Interviewer: The target is the LamD-like capsid decoration protein from Zierdtviridae: MAGLTPTRTNNQNVRDHTWLASREGVENARSITLHYASLNAAGTHKLENWVRGGTPLGEITTAGATKGQLGLYDPTATDGRQKHAGFLLDSVQLSDPVTGQANTPITGALHQRGQVLVNRLPVAFDASDADVSPYFIYRTQ

The starting antibody Fv, with heavy (HC) and light (LC) chains each numbered sequentially, is: VH: EVQLVQSGAEVKKPGSSVKVSCKASGYTFTYYAMHWVRQAPGQGLEWIGEIKTIKDKTKYNQKFKDRATLTVDKSTSTAYMELSSLRSEDTAVYYCARTDLRYLDYRMDVWGQGTLVTVSS VL: DIQMTQSPSSVSASVGDRVTITCKASQSINIYFAWYQQKPGKSPKLLIYKAGTLQSGVPSRFSDSGSGTDFTLTISSLQPEDFATYFCQQYMLSPFTFGGGTKVEIK

Designer: Every structure here is modeled, so each effect on binding is a prediction rather than a measurement.

Interviewer: Is binding lost with LC Tyr32Gly?

Designer: No, it's predicted to improve. The tyrosine hydrogen-bonds to the backbone of target Leu121 and Val123 and rests against Val123 and Ala124. Glycine keeps none of this, and the salt bridge from HC Lys52 to target Asp129 also goes. However, LC Ser28 and Asn30 gain hydrogen bonds to target Asn119 and Arg120, respectively, so removing the ring may let the loop settle closer. This mutant becomes the template.

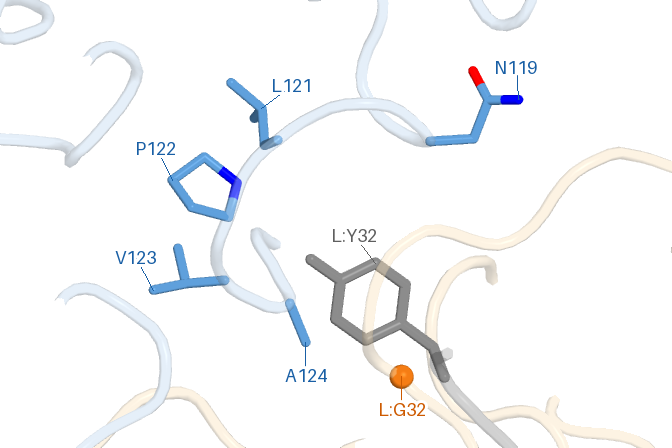
LC Tyr32Gly, with the old side chain gray, the new residue orange, and target Asn119 and Leu121 through Ala124 blue. Here and below, any dashes link polar atoms that lie close in one sampled model; the text goes by what most predictions agree on, which may be fewer bonds.

Interviewer: What would you expect LC Ile31Tyr to do to binding, if anything?

Designer: Probably nothing. Both side chains touch target Thr44 and Pro122. Tyrosine adds a hydrogen bond to target Arg52 but gives up Val123, apparently an even trade. The template stays.

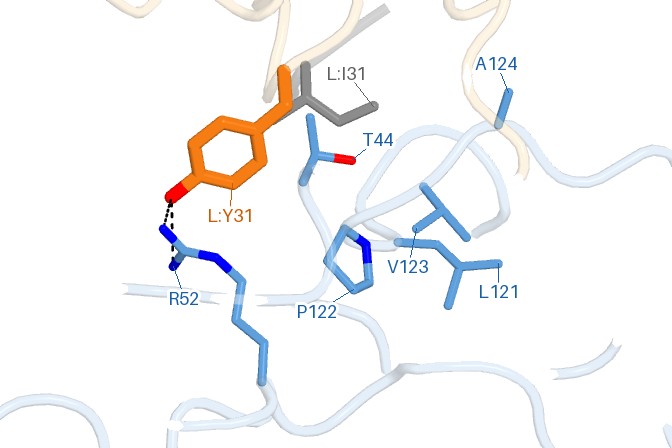
LC Ile31Tyr with target Thr44, Arg52, Pro122 and Val123.

Interviewer: True or false: HC Tyr31Leu would boost affinity.

Designer: False; predicted affinity stays level. Leucine sits against target Thr76, which tyrosine only grazes. Meanwhile HC Arg102 loses that threonine, and HC Leu104 loses its backbone hydrogen bond to target Ala124. The edit isn't kept.

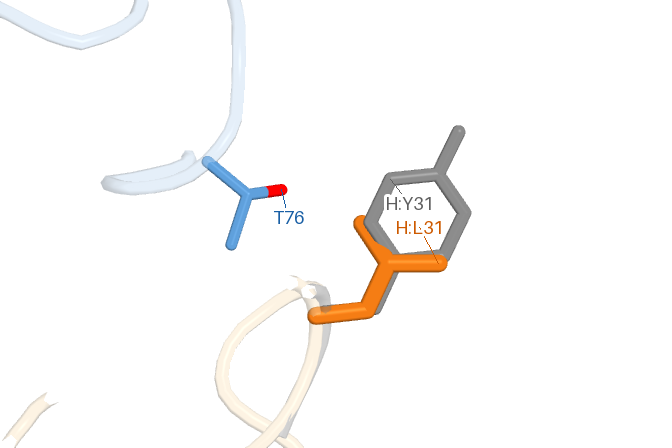
HC Tyr31Leu beside target Thr76.

Interviewer: Is binding lost with LC Asn30Ser?

Designer: No, it's preserved in the prediction. Asparagine hydrogen-bonds to the backbone of target Asn119, Arg120 and Leu121. Serine still bonds to Asn119 and Leu121 and lies against Arg120, so a small polar side chain seems sufficient. The template is unchanged.

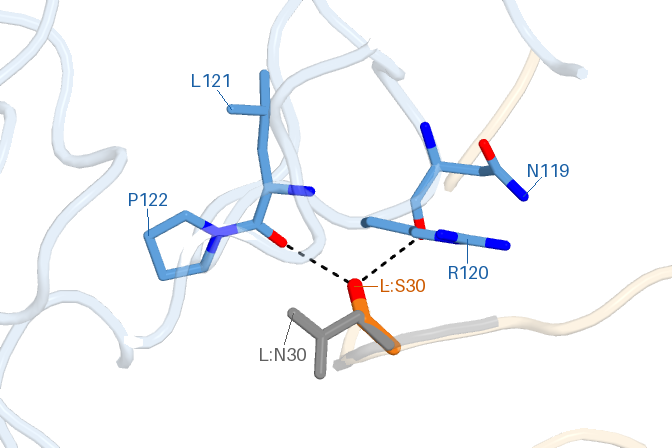
LC Asn30Ser with target Asn119 through Pro122.

Interviewer: What should HC Asp105Thr do to binding strength?

Designer: Probably nothing. Neither residue makes lasting contact with the target. Elsewhere, HC Lys52 regains its salt bridge to target Asp129, while HC Leu104 slips off target Pro75. The edit isn't carried forward.

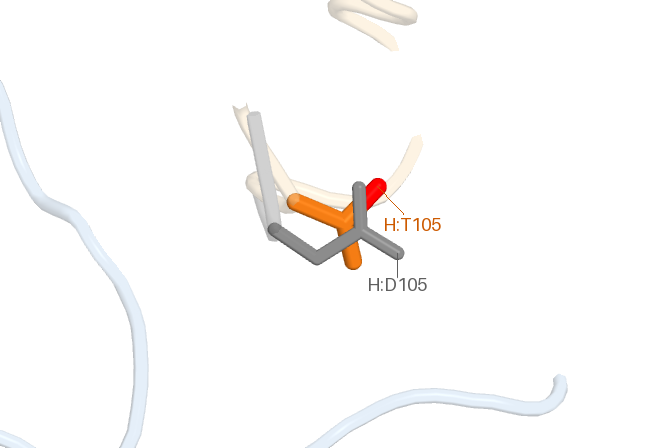
HC Asp105Thr, with no target residue near enough to draw.

Interviewer: True or false: HC Tyr106Ser with LC Asn30Trp, Met92Thr and Leu93Thr would raise affinity.

Designer: False; predicted affinity goes down. LC Trp30 still touches target Arg120 but loses the hydrogen bonds to the target backbone. The smaller residues also cover less surface: HC Ser106 only brushes target Ala124, LC Thr92 loses target Leu121, and LC Thr93 leaves target Val118, Asn119 and Thr140. Any of these losses could contribute, and the template stands.

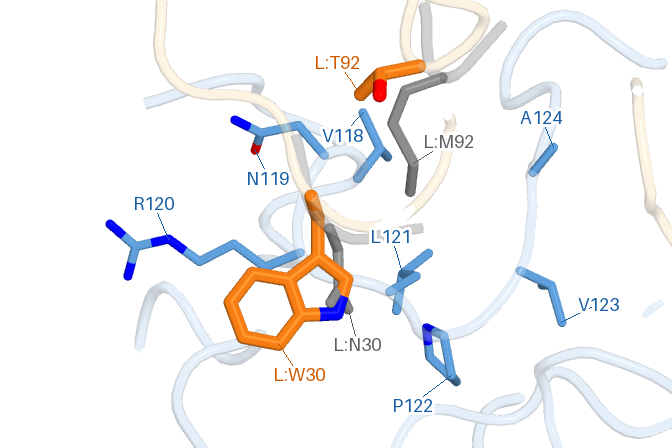
LC Asn30Trp and Met92Thr with target Val118 through Ala124.

Interviewer: Is binding lost with HC Lys59Asn and Arg102Tyr plus LC Met92Leu and Leu93Glu?

Designer: Yes, predicted binding declines sharply, so none is kept. The mutant has no reliable docking arrangement, leaving its contacts unknown. In the template, HC Lys59 forms a salt bridge with target Asp126, and HC Arg102 lies against target Asp74. Removing two positive charges and adding a negative one plausibly suits this acidic surface poorly, though no edit is isolated.

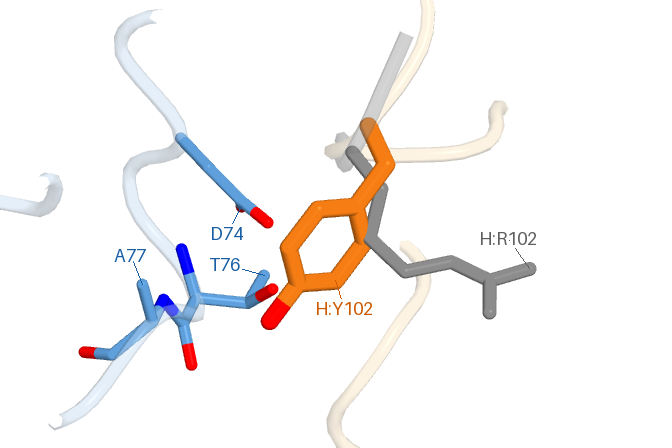
HC Arg102Tyr, laid onto the template's pose, with target Asp74, Thr76 and Ala77.

Interviewer: What do you expect from HC Arg102His alone?

Designer: Probably much weaker binding. Arginine lies against target Asp74 and Thr76, and histidine hydrogen-bonds to both. The backbone bond from HC Leu104 to target Ala124 disappears, but that also happens in mutants that hold level. I infer that arginine's reach or its positive charge near Asp74 matters more than the new hydrogen bonds. Arginine stays.

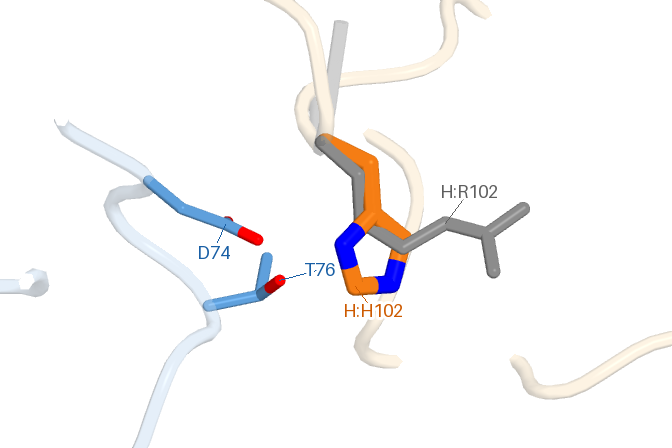
HC Arg102His beside target Asp74 and Thr76.

Interviewer: True or false: HC Tyr31Phe and Arg102Tyr with LC Ser28Arg and Asn30Asp would boost affinity.

Designer: False; computed affinity falls steeply, and the antibody can't be placed with confidence. The edits remove the arginine beside target Asp74 and alter both LC residues that hydrogen-bond to target Asn119. Losing HC Arg102 is a reasonable suspect, given the histidine result, but the other edits may contribute. The template stays.

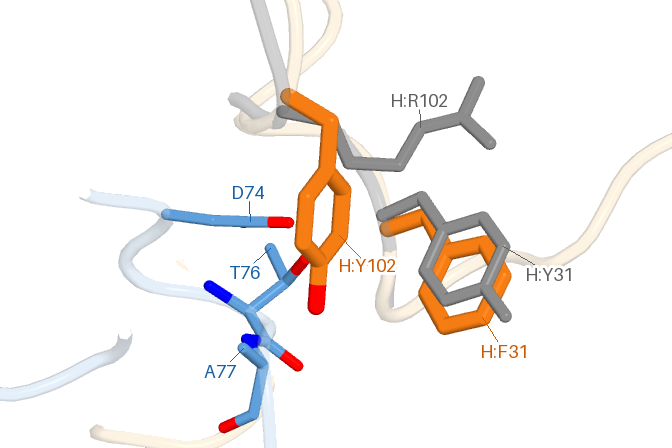
HC Arg102Tyr and Tyr31Phe, laid onto the template's pose, with target Asp74, Thr76 and Ala77.

Interviewer: Is binding lost with HC Glu50Asp plus LC Lys50Ser, Tyr91Lys and Met92Phe?

Designer: Yes, it's predicted to decline greatly. In the template, HC Glu50 sits near the like charge of target Asp126, and aspartate keeps that charge. LC Lys50 meets target Thr44, LC Tyr91 grazes target Ala124, and LC Met92 covers target Asn119 and Leu121. With no trustworthy pose for the mutant, contacts can't identify the cause. All four are dropped.

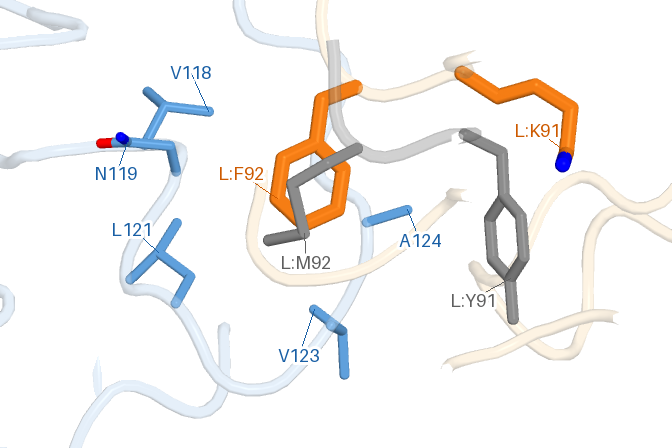
LC Met92Phe and Tyr91Lys with target Val118, Asn119, Leu121, Val123 and Ala124.

Interviewer: What would HC Thr53Ile do to binding?

Designer: Probably nothing. Neither side chain steadily engages the target. HC Lys57 gains a hydrogen bond to target Ser128, and HC Leu104 loses contact with target Pro75. The template keeps threonine.

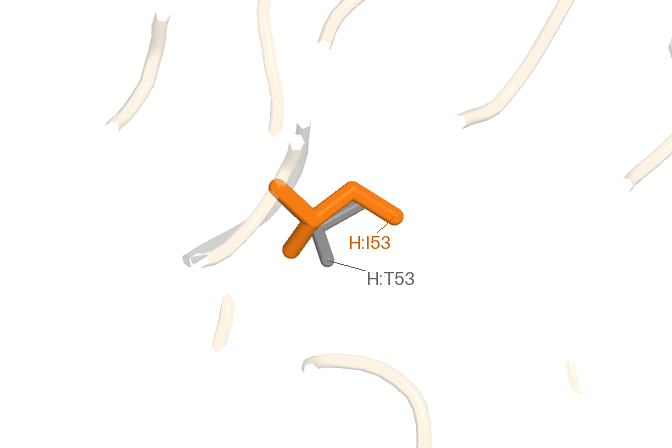
HC Thr53Ile, with no target residue within drawing distance.

Interviewer: True or false: HC Tyr31Leu and Tyr103Thr with LC Asn30Ile and Ile31Trp would increase affinity.

Designer: False; modeled affinity goes down. LC Trp31 adds a hydrogen bond to the backbone of target Leu121, but LC positions 28 and 30 lose their hydrogen bonds to the target. HC Thr103 also gives up the tyrosine's contact with target Ala41. A hydrophobic residue at LC position 30 again accompanies a decline, although it isn't tested alone. Nothing carries forward.

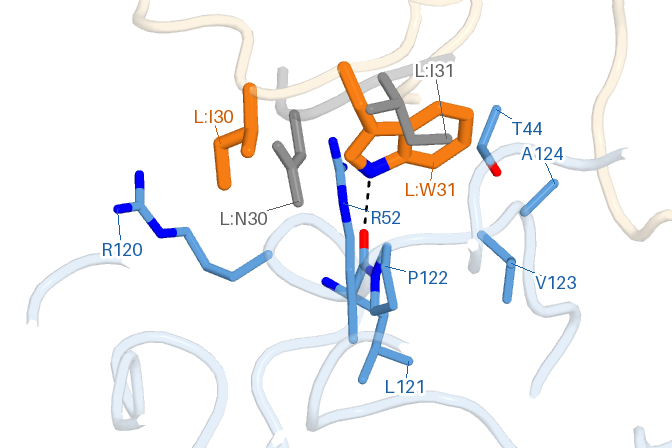
LC Ile31Trp and Asn30Ile with target Thr44, Arg52 and Arg120 through Ala124.

Interviewer: Is binding lost with HC Arg102His plus LC Ser28Leu, Ile31Trp and Lys50Gln?

Designer: Yes, predicted binding drops a long way. LC Leu28 keeps the backbone bond to target Asn119, and LC Trp31 and Gln50 still meet target Thr44. HC His102, however, only skims target Leu72, Asp74 and Thr76. That edit is costly alone, so it may account for much of the decline. The template stands.

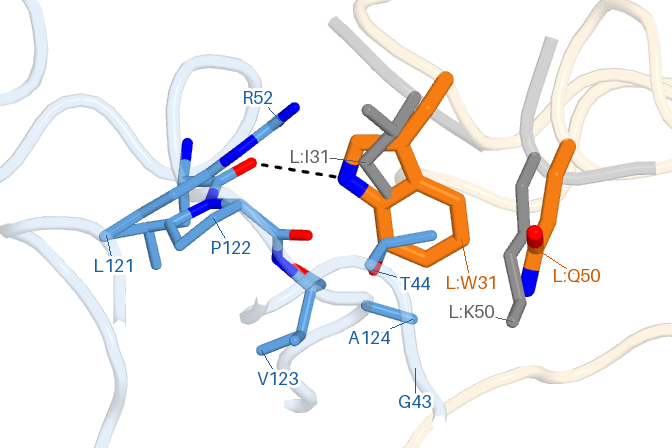
LC Ile31Trp and Lys50Gln with target Gly43, Thr44, Arg52 and Leu121 through Ala124.

Interviewer: What would you expect from HC Leu101Val and Tyr106Phe with LC Gln27Ala and Met92Trp?

Designer: Probably much weaker binding. HC Val101 and Phe106 keep their partners, target Thr76 and Ala124, and LC Ala27 loses only glancing contacts. LC Trp92 reaches further than methionine, adding target Val123, Ala124 and a hydrogen bond to the Asn119 backbone. But the pose shifts, and HC Lys57, Arg102 and Leu104 all lose contacts. The bulky ring may displace the antibody, or shortening HC Leu101 may hurt. None is kept.

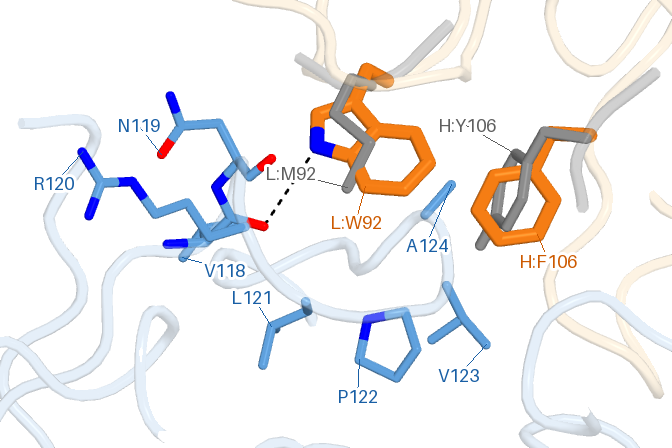
LC Met92Trp and HC Tyr106Phe with target Val118 through Ala124.

Interviewer: True or false: HC Leu101Thr would boost affinity.

Designer: False; predicted affinity goes down sharply. Leucine presses against target Thr76, whereas the shorter, polar threonine only brushes Asp74, Pro75 and Thr76. HC Lys57 also loses its bond to the backbone of target Ser128, though HC Lys52 regains target Asp129. This spot seems to need leucine's nonpolar reach, and the template retains it.

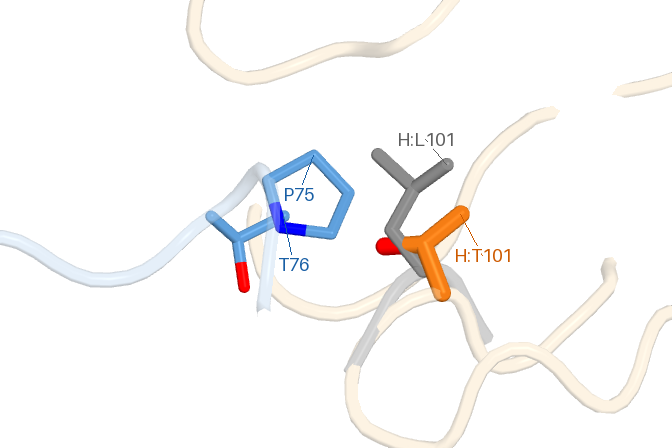
HC Leu101Thr beside target Pro75 and Thr76.

Interviewer: Is binding lost with HC Ile54Leu plus LC Asn30Ser, Ile31Tyr and Phe33Leu?

Designer: No, a large gain is predicted, and this mutant becomes the template. LC Ser30 keeps hydrogen bonds to the backbone of target Asn119 and Leu121, while LC Tyr31 adds one to target Arg52. HC Leu54 eases away from target Thr76, and LC position 33 has no steady target contact before or after. Elsewhere, HC Lys52 and Lys57 gain salt bridges to target Asp129 and Asp126, respectively, while HC Lys59 loses target Ser128 and HC Arg102 loses target Thr76.

The edits at LC positions 30 and 31 are each neutral alone. They may cooperate, or the leucines may reposition the loops, but no single edit can take the credit.

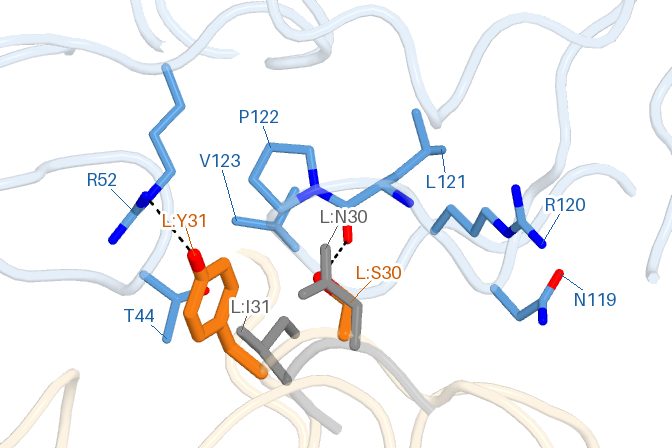
LC Asn30Ser and Ile31Tyr with target Thr44, Arg52 and Asn119 through Val123.

Interviewer: Which design comes out best overall?

Designer: That mutant, which carries HC Ile54Leu and LC Asn30Ser, Ile31Tyr, Tyr32Gly and Phe33Leu. Its interface is confidently modeled, and it is predicted to bind far better than the start. Its sequence is: VH: EVQLVQSGAEVKKPGSSVKVSCKASGYTFTYYAMHWVRQAPGQGLEWIGEIKTLKDKTKYNQKFKDRATLTVDKSTSTAYMELSSLRSEDTAVYYCARTDLRYLDYRMDVWGQGTLVTVSS VL: DIQMTQSPSSVSASVGDRVTITCKASQSISYGLAWYQQKPGKSPKLLIYKAGTLQSGVPSRFSDSGSGTDFTLTISSLQPEDFATYFCQQYMLSPFTFGGGTKVEIK

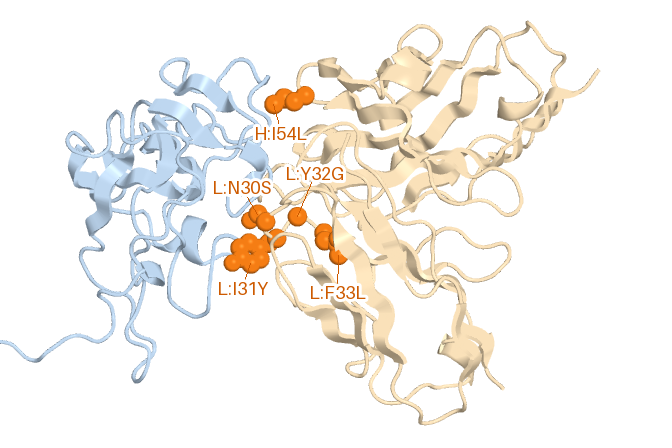
The whole final complex, with the target pale blue, the binder pale orange and side chains that differ from the start as orange spheres.

Interviewer: What does this target want from a binder?

Designer: The predictions most clearly favor a nonpolar leucine at HC position 101 against target Thr76, and a long, positive arginine at HC position 102 beside target Asp74. HC Lys52, Lys55, Lys57 and Lys59 pair with the acidic patch of target Asp126, Asp129 and Asp131. HC Tyr103, Leu104 and Tyr106 and LC Met92 and Leu93 supply aromatic and aliphatic packing. Neither of those groups is tested one residue at a time.

Along target Asn119 through Leu121, the predictions favor glycine over tyrosine at LC position 32 and a small polar residue at LC position 30. Tyrosine at LC position 31 reaches target Arg52, though a gain appears only in combination.

They argue against shortening HC Leu101 or replacing HC Arg102 and, less certainly, against hydrophobic bulk at LC position 30. An extra hydrogen bond is a poor reason to give up those side chains or disturb the pose.